The target is a CBM11 domain-containing protein from Hadesarchaea archaeon; the sequence shown may be one domain of it.

Target sequence: MTRSGSGSGNYAGWGVFLIKPSRHATDLSGYSELRFWVKTPVNLKVEVQDANNRKAARYISSHGWNGQNVWQEIVIPAARFSSADMRRIFGVFLITAESPDVVFYVDNVRWV

Starting binder sequence: MPKAKIEEEDDRLRIELLLSDVTEEELEEASEEYTKKFAEILKRRGGTNVFYPDNVYVKLWKPLR

Folding the sequences together gives this model.
């Protein structure tokens, strides 16, 4: 979500950042995985964002989502986010859905 | 009608994003409301070592129109 669109895109996003409105970075480099449960009718891009605004992203379709709107646990190895500086993350769980209108559910979001 | 919201449903977080016709101003207002709701949920359920009620901010985004 770093570039503004022309107004014709088919996505919408929701994300958790640390300390509003100012950026506060935390060290996630000691964790092995991001884990969460999800129920979603559409694919989701999951991102982290570091203090230099670099993002690292993975799709849940590559991490266990079977394409159905049923509860599934998603496990993403932390190494998959290595294009971001994991010692200085301020966007800690960022979701972009491949639909501008969607209801999805998350539960038990944690870095382990 | 709410365009975006977060709430608890059966002890799960329900995230509704109906952002097709939302203006940038409405999106910012929704983000502020989402932040309050998410912080309330974290107070009731306990935070994590990454998320807790006083350290989170929620933002919503969409393509510009």
């Amino acid at each position: 979500m770093t570039r503004s669109g022309s107004g014709s895109g088919n996505y919408a996003g929701w994300g958790v950042f640390l300390i509003k409105p100012s950026r506060h970075a935390t060290d996630l480099s000691g964790y092995s995985e991001l884990r969460f449960w999800v129920k979603t009718p559409v694919n989701l891009k999951v991102e982290v964002q570091d203090a230099n605004n670099r993002k690292a992203a993975r799709y849940i379709s590559s991490h266990g989502w079977n394409g159905q709107n049923v509860w599934q646990e998603i496990v993403i190895p932390a190494a998959r986010f290595s294009s971001a500086d994991m010692r200085r993350i301020f966007g800690v769980f960022l979701i972009t859905a491949e639909s501008p209108d969607v209801v999805f559910y998350v539960d038990n979001v944690r870095w382990v | 009608m709410p365009k975006a919201k977060i709430e608890e449903e059966d002890d799960r977080l329900r995230i509704e994003l109906l952002l097709s016709d939302v203006t940038e101003e409405e999106l910012e207002e929704a983000s502020e409301e989402y932040t309050k709701k998410f912080a309330e949920i974290l107070k009731r359920r306990g935070g994590t070592n990454v998320f807790y009620p006083d350290n989170v901010y929620v933002k919503l985004w969409k393509p510009l129109r």

Every structure, contact and binding outcome described here was computed, and none was measured in a laboratory.

By the model's reckoning, the L64N mutant was a stronger binder than the starting design. Leu64 of the binder lies in the loop near its C-terminal end, where it had no steady contact with the target. Asn64 made only a marginal one, with the target's Ser6. Elsewhere, the binder's Leu13 gained a contact with the target's Trp14, while Trp61 lost its hydrogen bond to the target's Thr96. A polar side chain probably suits this exposed spot better than a greasy one, though the contacts do not settle the matter. The change was carried forward.

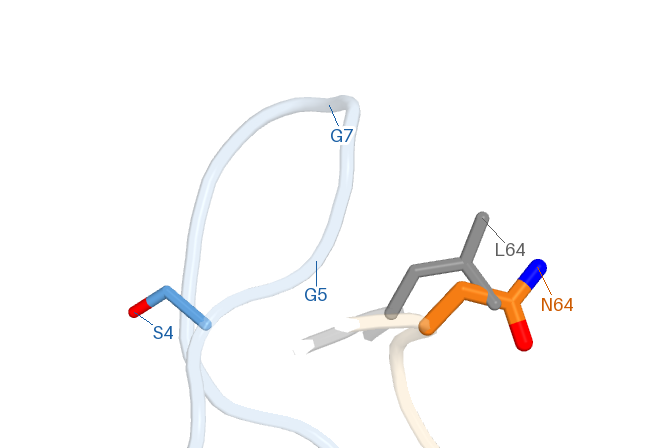
Close-up of L64N, with the old side chain in gray, the new one in orange and the target's Ser4, Gly5 and Gly7 in blue. Here and below, any dashes link polar atoms that lie close in one sampled model; some don't hold up in repeat predictions, and the text doesn't count them.

On this prediction, N55R would make binding no different from that of the best design so far. Asn55 sits in the binder loop just before strand 3, and its backbone hydrogen-bonds with the backbone of the target's Ile19. Arg55 kept that bond and added a contact with the target's Leu18. Other contacts shifted in both directions: the binder's Leu17 gained the target's Trp14, while Leu13 lost it. The extra reach of arginine may simply have been offset by these losses. The change was not kept.

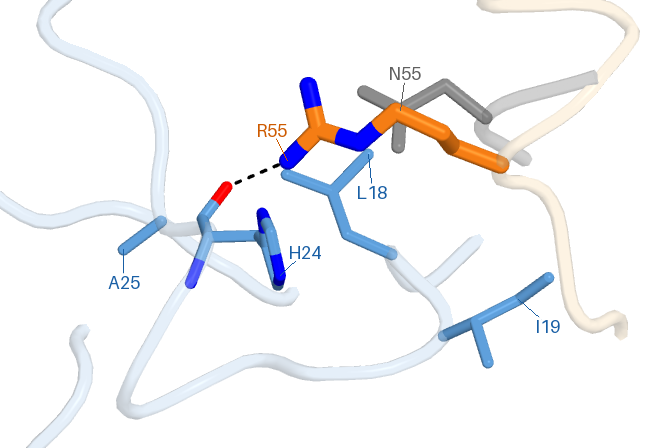
Close-up of N55R with the target's Leu18, Ile19, His24 and Ala25.

What S20Y did to predicted binding was weaken it greatly. Ser20 is in the binder loop after strand 2, and its side chain hydrogen-bonded to the target's Asp101. Tyr20 still lay against Asp101 but no longer formed that bond. The neighboring strand suffered too, with the binder's Leu13 losing the target's Trp14 and Val106, and Ile15 losing Phe104. A bulky aromatic ring is likely a poor substitute for a small polar group beside an acidic residue. The best design so far stayed as it was.

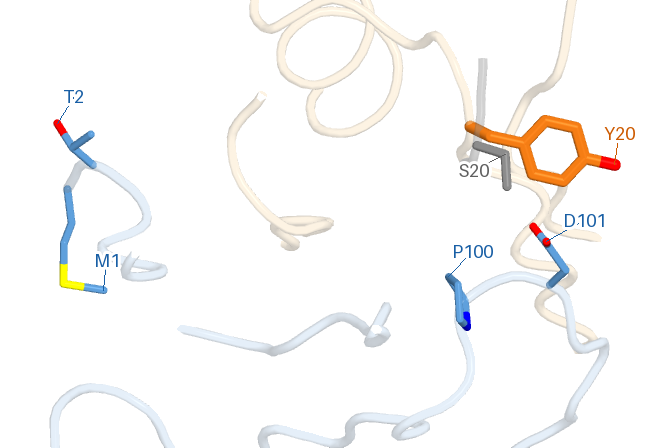
Close-up of S20Y with the target's Met1, Thr2, Pro100 and Asp101.

Binding-wise, the E16K mutant was predicted to be impaired. Glu16, on strand 2 of the binder, rests against the target's Val103, and Lys16 did the same. The one recorded loss was a backbone hydrogen bond between the binder's Leu17 and the target's Asp101. The change reverses the charge at this position, which may be what hurt, but the contacts do not show which neighbor would object. The mutant was set aside.

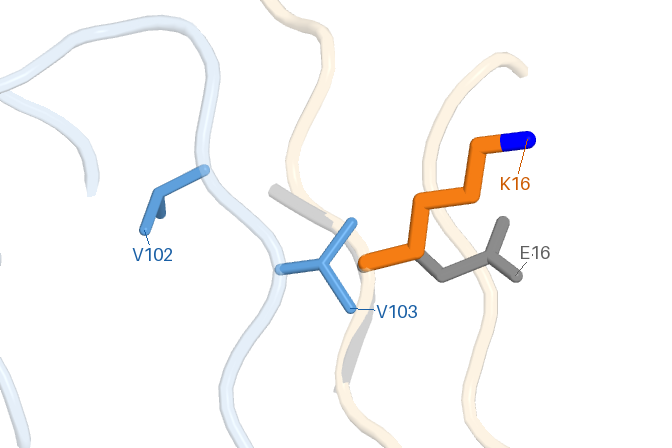
Close-up of E16K with the target's Val102 and Val103.

For R14L, the predicted binding outlook was neutral, level with the best design so far. Arg14 is on binder strand 2, where it lay against the target's Val103 and Tyr105 and hydrogen-bonded to Tyr105. Leu14 kept both packing contacts but gave up the hydrogen bond. Leu17's backbone bond with the target's Asp101 disappeared as well, as it had in E16K, so that loss alone need not spoil a design. Nonpolar contact here seems able to make up for the missing polar one. The change was not adopted.

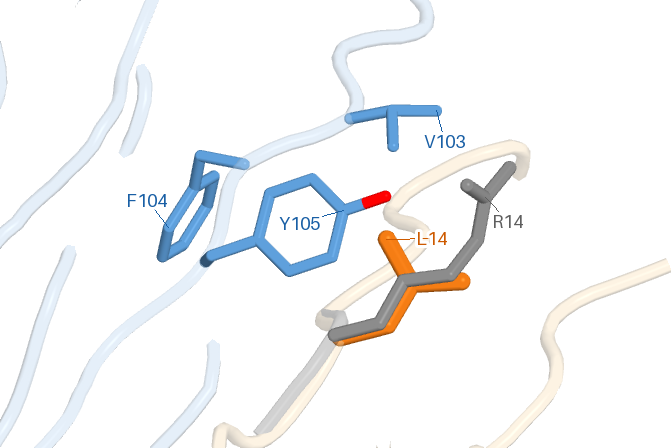
Close-up of R14L with the target's Val103, Phe104 and Tyr105.

In comparison to the best design so far, the binder carrying S20W showed a predicted loss of affinity for the target. As in S20Y, the serine's hydrogen bond to the target's Asp101 was replaced by aromatic packing against the same residue. Leu17's backbone bond with Asp101 was also lost. The drop was smaller than for tyrosine, but the inference is the same: a large ring does not make up for the small polar side chain. Ser20 was retained.

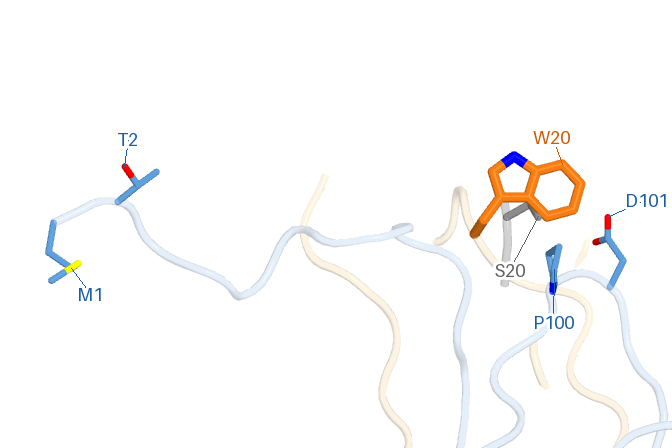
Close-up of S20W with the target's Met1, Thr2, Pro100 and Asp101.

By the model's reckoning, the I15L mutant was a weaker binder than the best design so far. Ile15, in the middle of binder strand 2, packs on the target's Trp14, Phe104 and Val106, and its backbone hydrogen-bonds with that of Phe104. Leu15 kept all of this. The losses lay next door, where the binder's Leu13 left Trp14 and Leu17 lost its backbone bond with Asp101. Leucine is the same size as isoleucine but branches differently, so side-chain shape may matter here. Ile15 stayed.

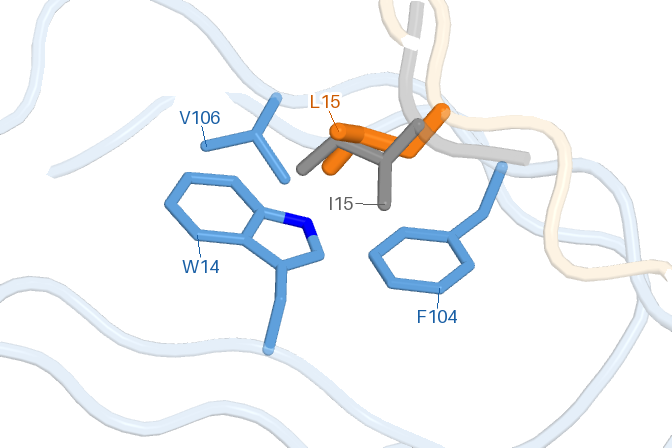
Close-up of I15L with the target's Trp14, Phe104 and Val106.

On this prediction, Y34E would make binding weaker. Tyr34 is on the binder's helix 1 and packs on the target's Trp14. Glu34 scarcely reached that tryptophan. Ile6 of the binder picked up a contact with Trp14, but Leu13 lost its own, and Val50 no longer touched the target's Tyr31. Replacing an aromatic ring with a charged group probably costs favorable nonpolar contact against the tryptophan. The best design so far was unchanged.

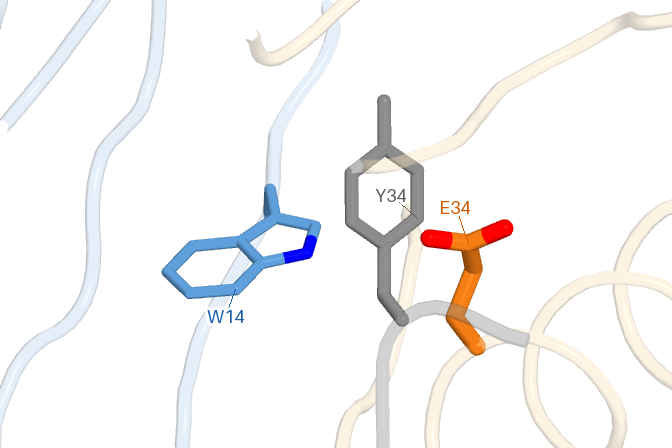
Close-up of Y34E with the target's Trp14.

What R14M did to predicted binding was leave it as it was. Met14, like Leu14 before it, kept the packing on the target's Val103 and Tyr105 and lost arginine's hydrogen bond to Tyr105. No other contacts changed. Two different nonpolar side chains have now matched arginine, which suggests that this hydrogen bond adds little and that the position tolerates variety. Arg14 remained in the best design so far.

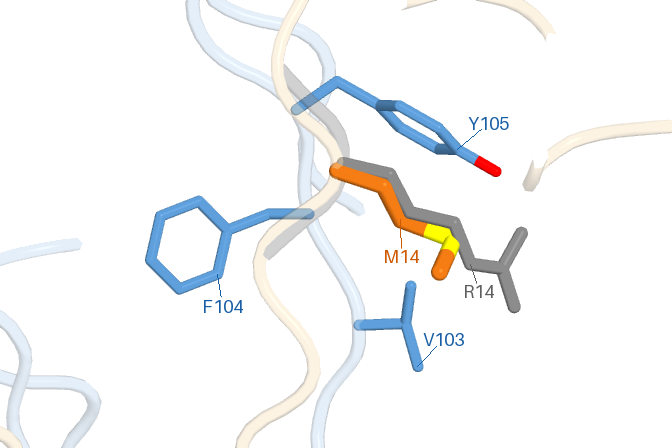
Close-up of R14M with the target's Val103, Phe104 and Tyr105.

Binding-wise, the D21F mutant was predicted to be unchanged. Asp21 follows Ser20 in the binder loop after strand 2 and had no steady contact with the target. Phe21 had none either, and nothing shifted elsewhere. A side chain that does not engage the target would be expected to have little influence, whether charged or aromatic. The change was not carried forward.

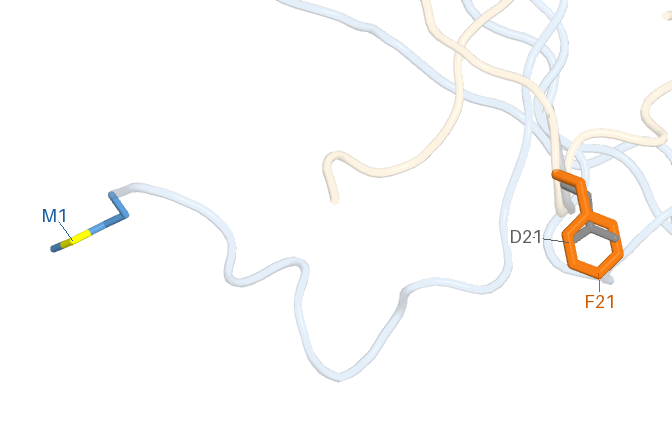
Close-up of D21F with the target's Met1.

For I15F, the predicted binding outlook was negative. Phe15 still packed on the target's Trp14 and Val106 and kept the backbone bond with Phe104, but it lost its side-chain contact with Phe104. The binder's Leu13 also lost both Trp14 and Val106. Some contacts appeared in exchange, among them Leu17 on Trp14 and a hydrogen bond from Trp61 to the target's Thr96, without rescuing the prediction. The larger ring probably fits less well than isoleucine in this part of the interface. Ile15 was kept again.

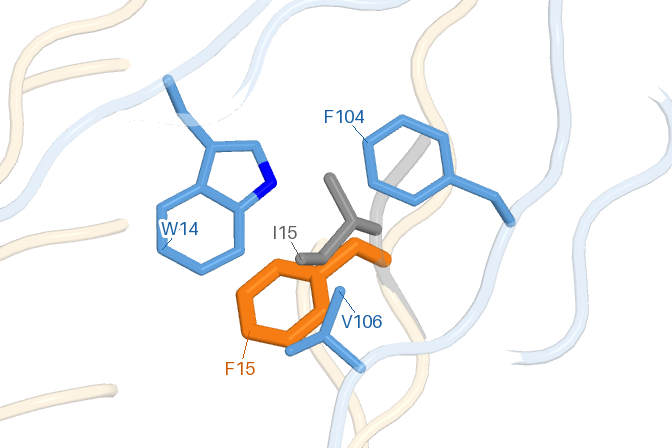
Close-up of I15F with the target's Trp14, Phe104 and Val106.

In comparison to the best design so far, the binder carrying L17I showed a large predicted loss of affinity for the target. Leu17, on binder strand 2, packed on the target's Ala12, Gly13, Val102 and Phe104, with backbone hydrogen bonds to Asp101 and Val102. Ile17 lost the Val102 packing and the Asp101 bond. Leu13 and Ile15 of the binder both lost contact with Val106. The two side chains are equal in size and greasiness, so the different branching is the likeliest cause. Leu17 stayed.

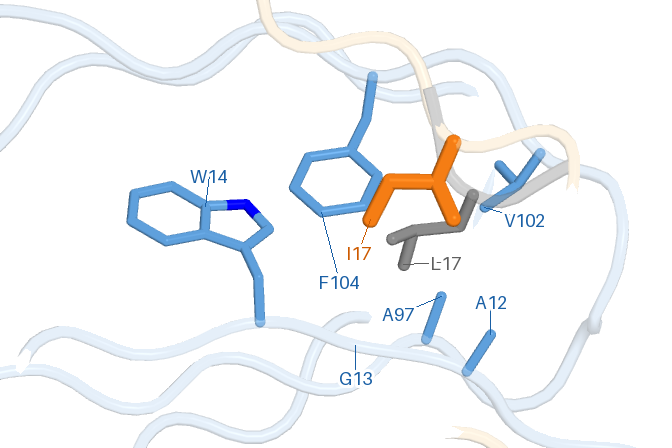
Close-up of L17I with the target's Ala12, Gly13, Trp14, Ala97, Val102 and Phe104.

By the model's reckoning, the I15Y mutant was a weaker binder than the best design so far. Tyr15 held on to the target's Trp14 alone, losing the packing on Phe104 and Val106 and the backbone bond with Phe104. Leu17 lost its backbone bonds with both Asp101 and Val102. As with phenylalanine, an aromatic ring is probably too large for this place, and tyrosine adds a polar hydroxyl to a largely nonpolar setting. The change was dropped.

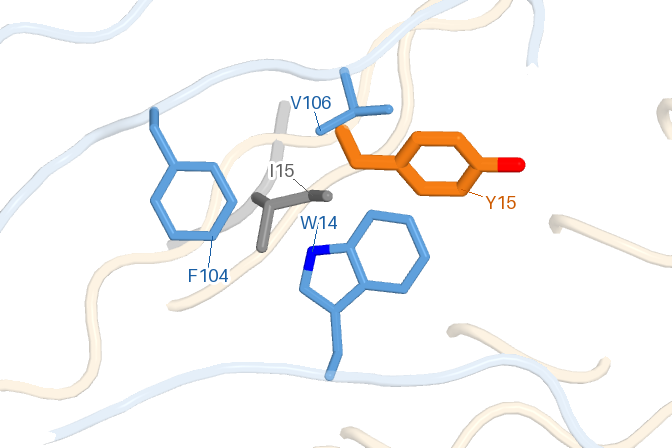
Close-up of I15Y with the target's Trp14, Phe104 and Val106.

On this prediction, V56W would make binding much weaker. Val56 is on the binder's strand 3 and packs on the target's Val16. With Trp56 in its place, the modelling did not settle on a reliable arrangement of the two proteins, so no new contacts can be read with confidence. Tryptophan is far larger than valine, and its bulk may be more than this strand position can accommodate. Val56 was retained.

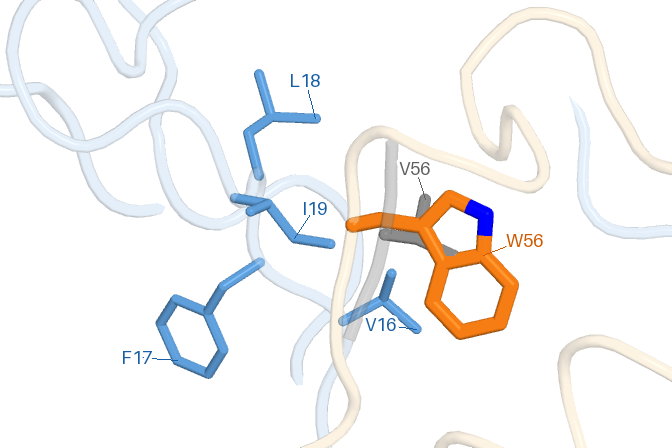
Close-up of V56W with the target's Val16, Phe17, Leu18 and Ile19.

What D54E did to predicted binding was strengthen it. Asp54 sits in the binder loop before strand 3 and made only slight contact with the target's Ile19, and Glu54 did no more. The one recorded gain was at the binder's Asn49, which formed a hydrogen bond to the target's Tyr31. The change keeps the negative charge and lengthens the side chain slightly, but the contacts do not explain how that would help. It was carried forward together with L64N.

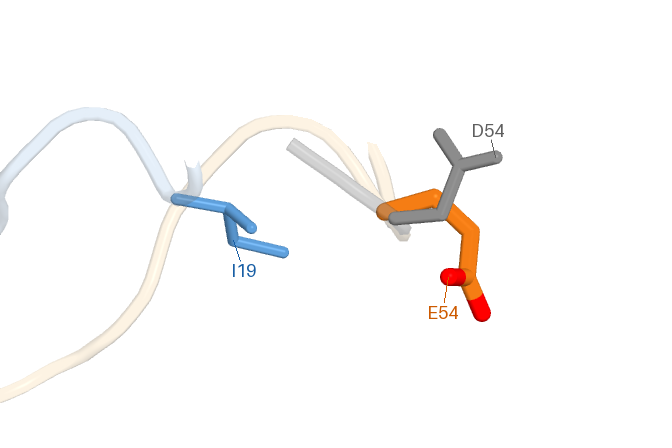
Close-up of D54E with the target's Ile19.

Binding-wise, the N55R mutant, now tried alongside Glu54, was predicted to be impaired. Arg55 again kept the backbone bond with the target's Ile19, but this time its side chain made no steady contact. The binder's Arg45 lost its salt bridge with the target's Asp107, and Leu13 lost Trp14. Losing a pairing of opposite charges, with nothing gained from the new side chain, may account for the drop. Asn55 stayed for the time being.

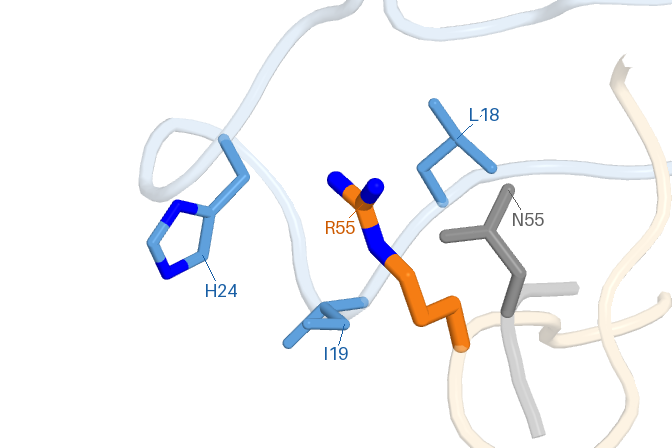
Close-up of N55R, tried with Glu54 present, with the target's Leu18, Ile19 and His24.

For Y34M, the predicted binding outlook was positive, better than the best design so far. Met34 kept the contact with the target's Trp14 that Glu34 had largely given up. The binder's Glu9 gained a hydrogen bond to the target's Tyr105 and Leu17 a contact with Trp14, while Arg14 lost its bond to Tyr105 and Ile15 its contact with Val106. Methionine is nonpolar and flexible, which probably suits packing against a tryptophan. The change was carried forward.

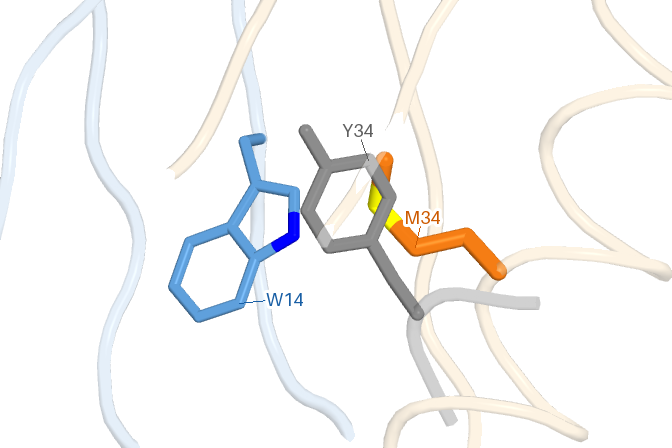
Close-up of Y34M with the target's Trp14.

In comparison to the best design so far, the binder carrying N55R, now alongside Met34, showed a predicted gain in affinity for the target. Arg55 kept the backbone bond with the target's Ile19, packed on Leu18 and His24, and its side chain hydrogen-bonded to the backbone of His24. The binder's Phe38 also gained Trp14. The long, polar arginine seems to pay off when it finds a partner, as it had not done in either earlier attempt. This change was carried forward too.

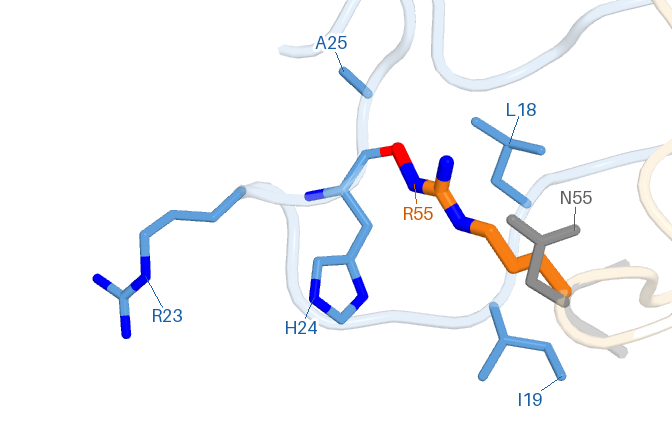
Close-up of N55R, tried with Glu54 and Met34 present, with the target's Leu18, Ile19, Arg23, His24 and Ala25.

The best design overall carries L64N/D54E/Y34M/N55R and was predicted to bind far better than the starting design.

Final binder sequence: MPKAKIEEEDDRLRIELLLSDVTEEELEEASEEMTKKFAEILKRRGGTNVFYPERVYVKLWKPNR

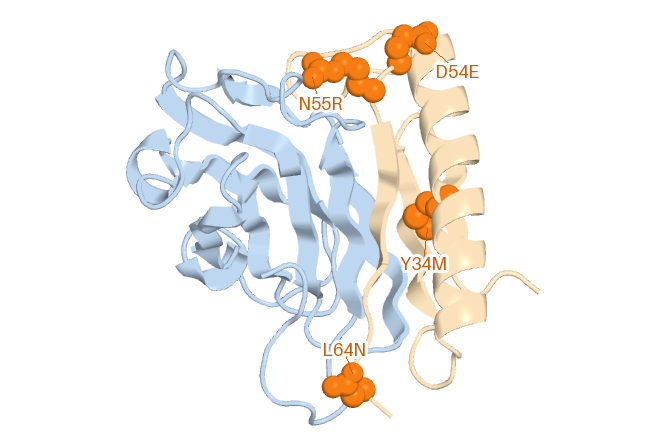
The whole final complex, with the target in pale blue, the binder in pale orange and the side chains that differ from the start as orange spheres.

Taken together, the predictions favor a binder that covers the target's Trp14 and neighboring strands with closely fitted nonpolar side chains. Strand 2 of the binder is the least forgiving part tested. Position 15 favors isoleucine over leucine, phenylalanine or tyrosine, and position 17 favors leucine over isoleucine, so even a change of branching can be costly. On strand 3, position 56 favors valine over tryptophan. Position 34, on the helix, wants a nonpolar surface against Trp14: methionine was favored over tyrosine, and glutamate was disfavored.

Polar groups appear to help where they have a definite partner. Position 20 favors serine, which can hydrogen-bond to the target's Asp101, over large aromatic residues. Position 16 favors glutamate over lysine, for reasons the contacts leave open. Position 14 accepts arginine, leucine or methionine equally, and position 21 seems indifferent to the one change tried.

Position 55 carries a caution. Arginine there was predicted neutral, then harmful, then helpful as the rest of the binder changed, and it helped only when it reached His24. The gains from Asn64 and Glu54 are less well explained and should be borrowed with care. Other contacts in the final model, such as Trp61 against the target's Trp14 and Arg12 paired with Asp107, look worth preserving, but no change at those positions was tested.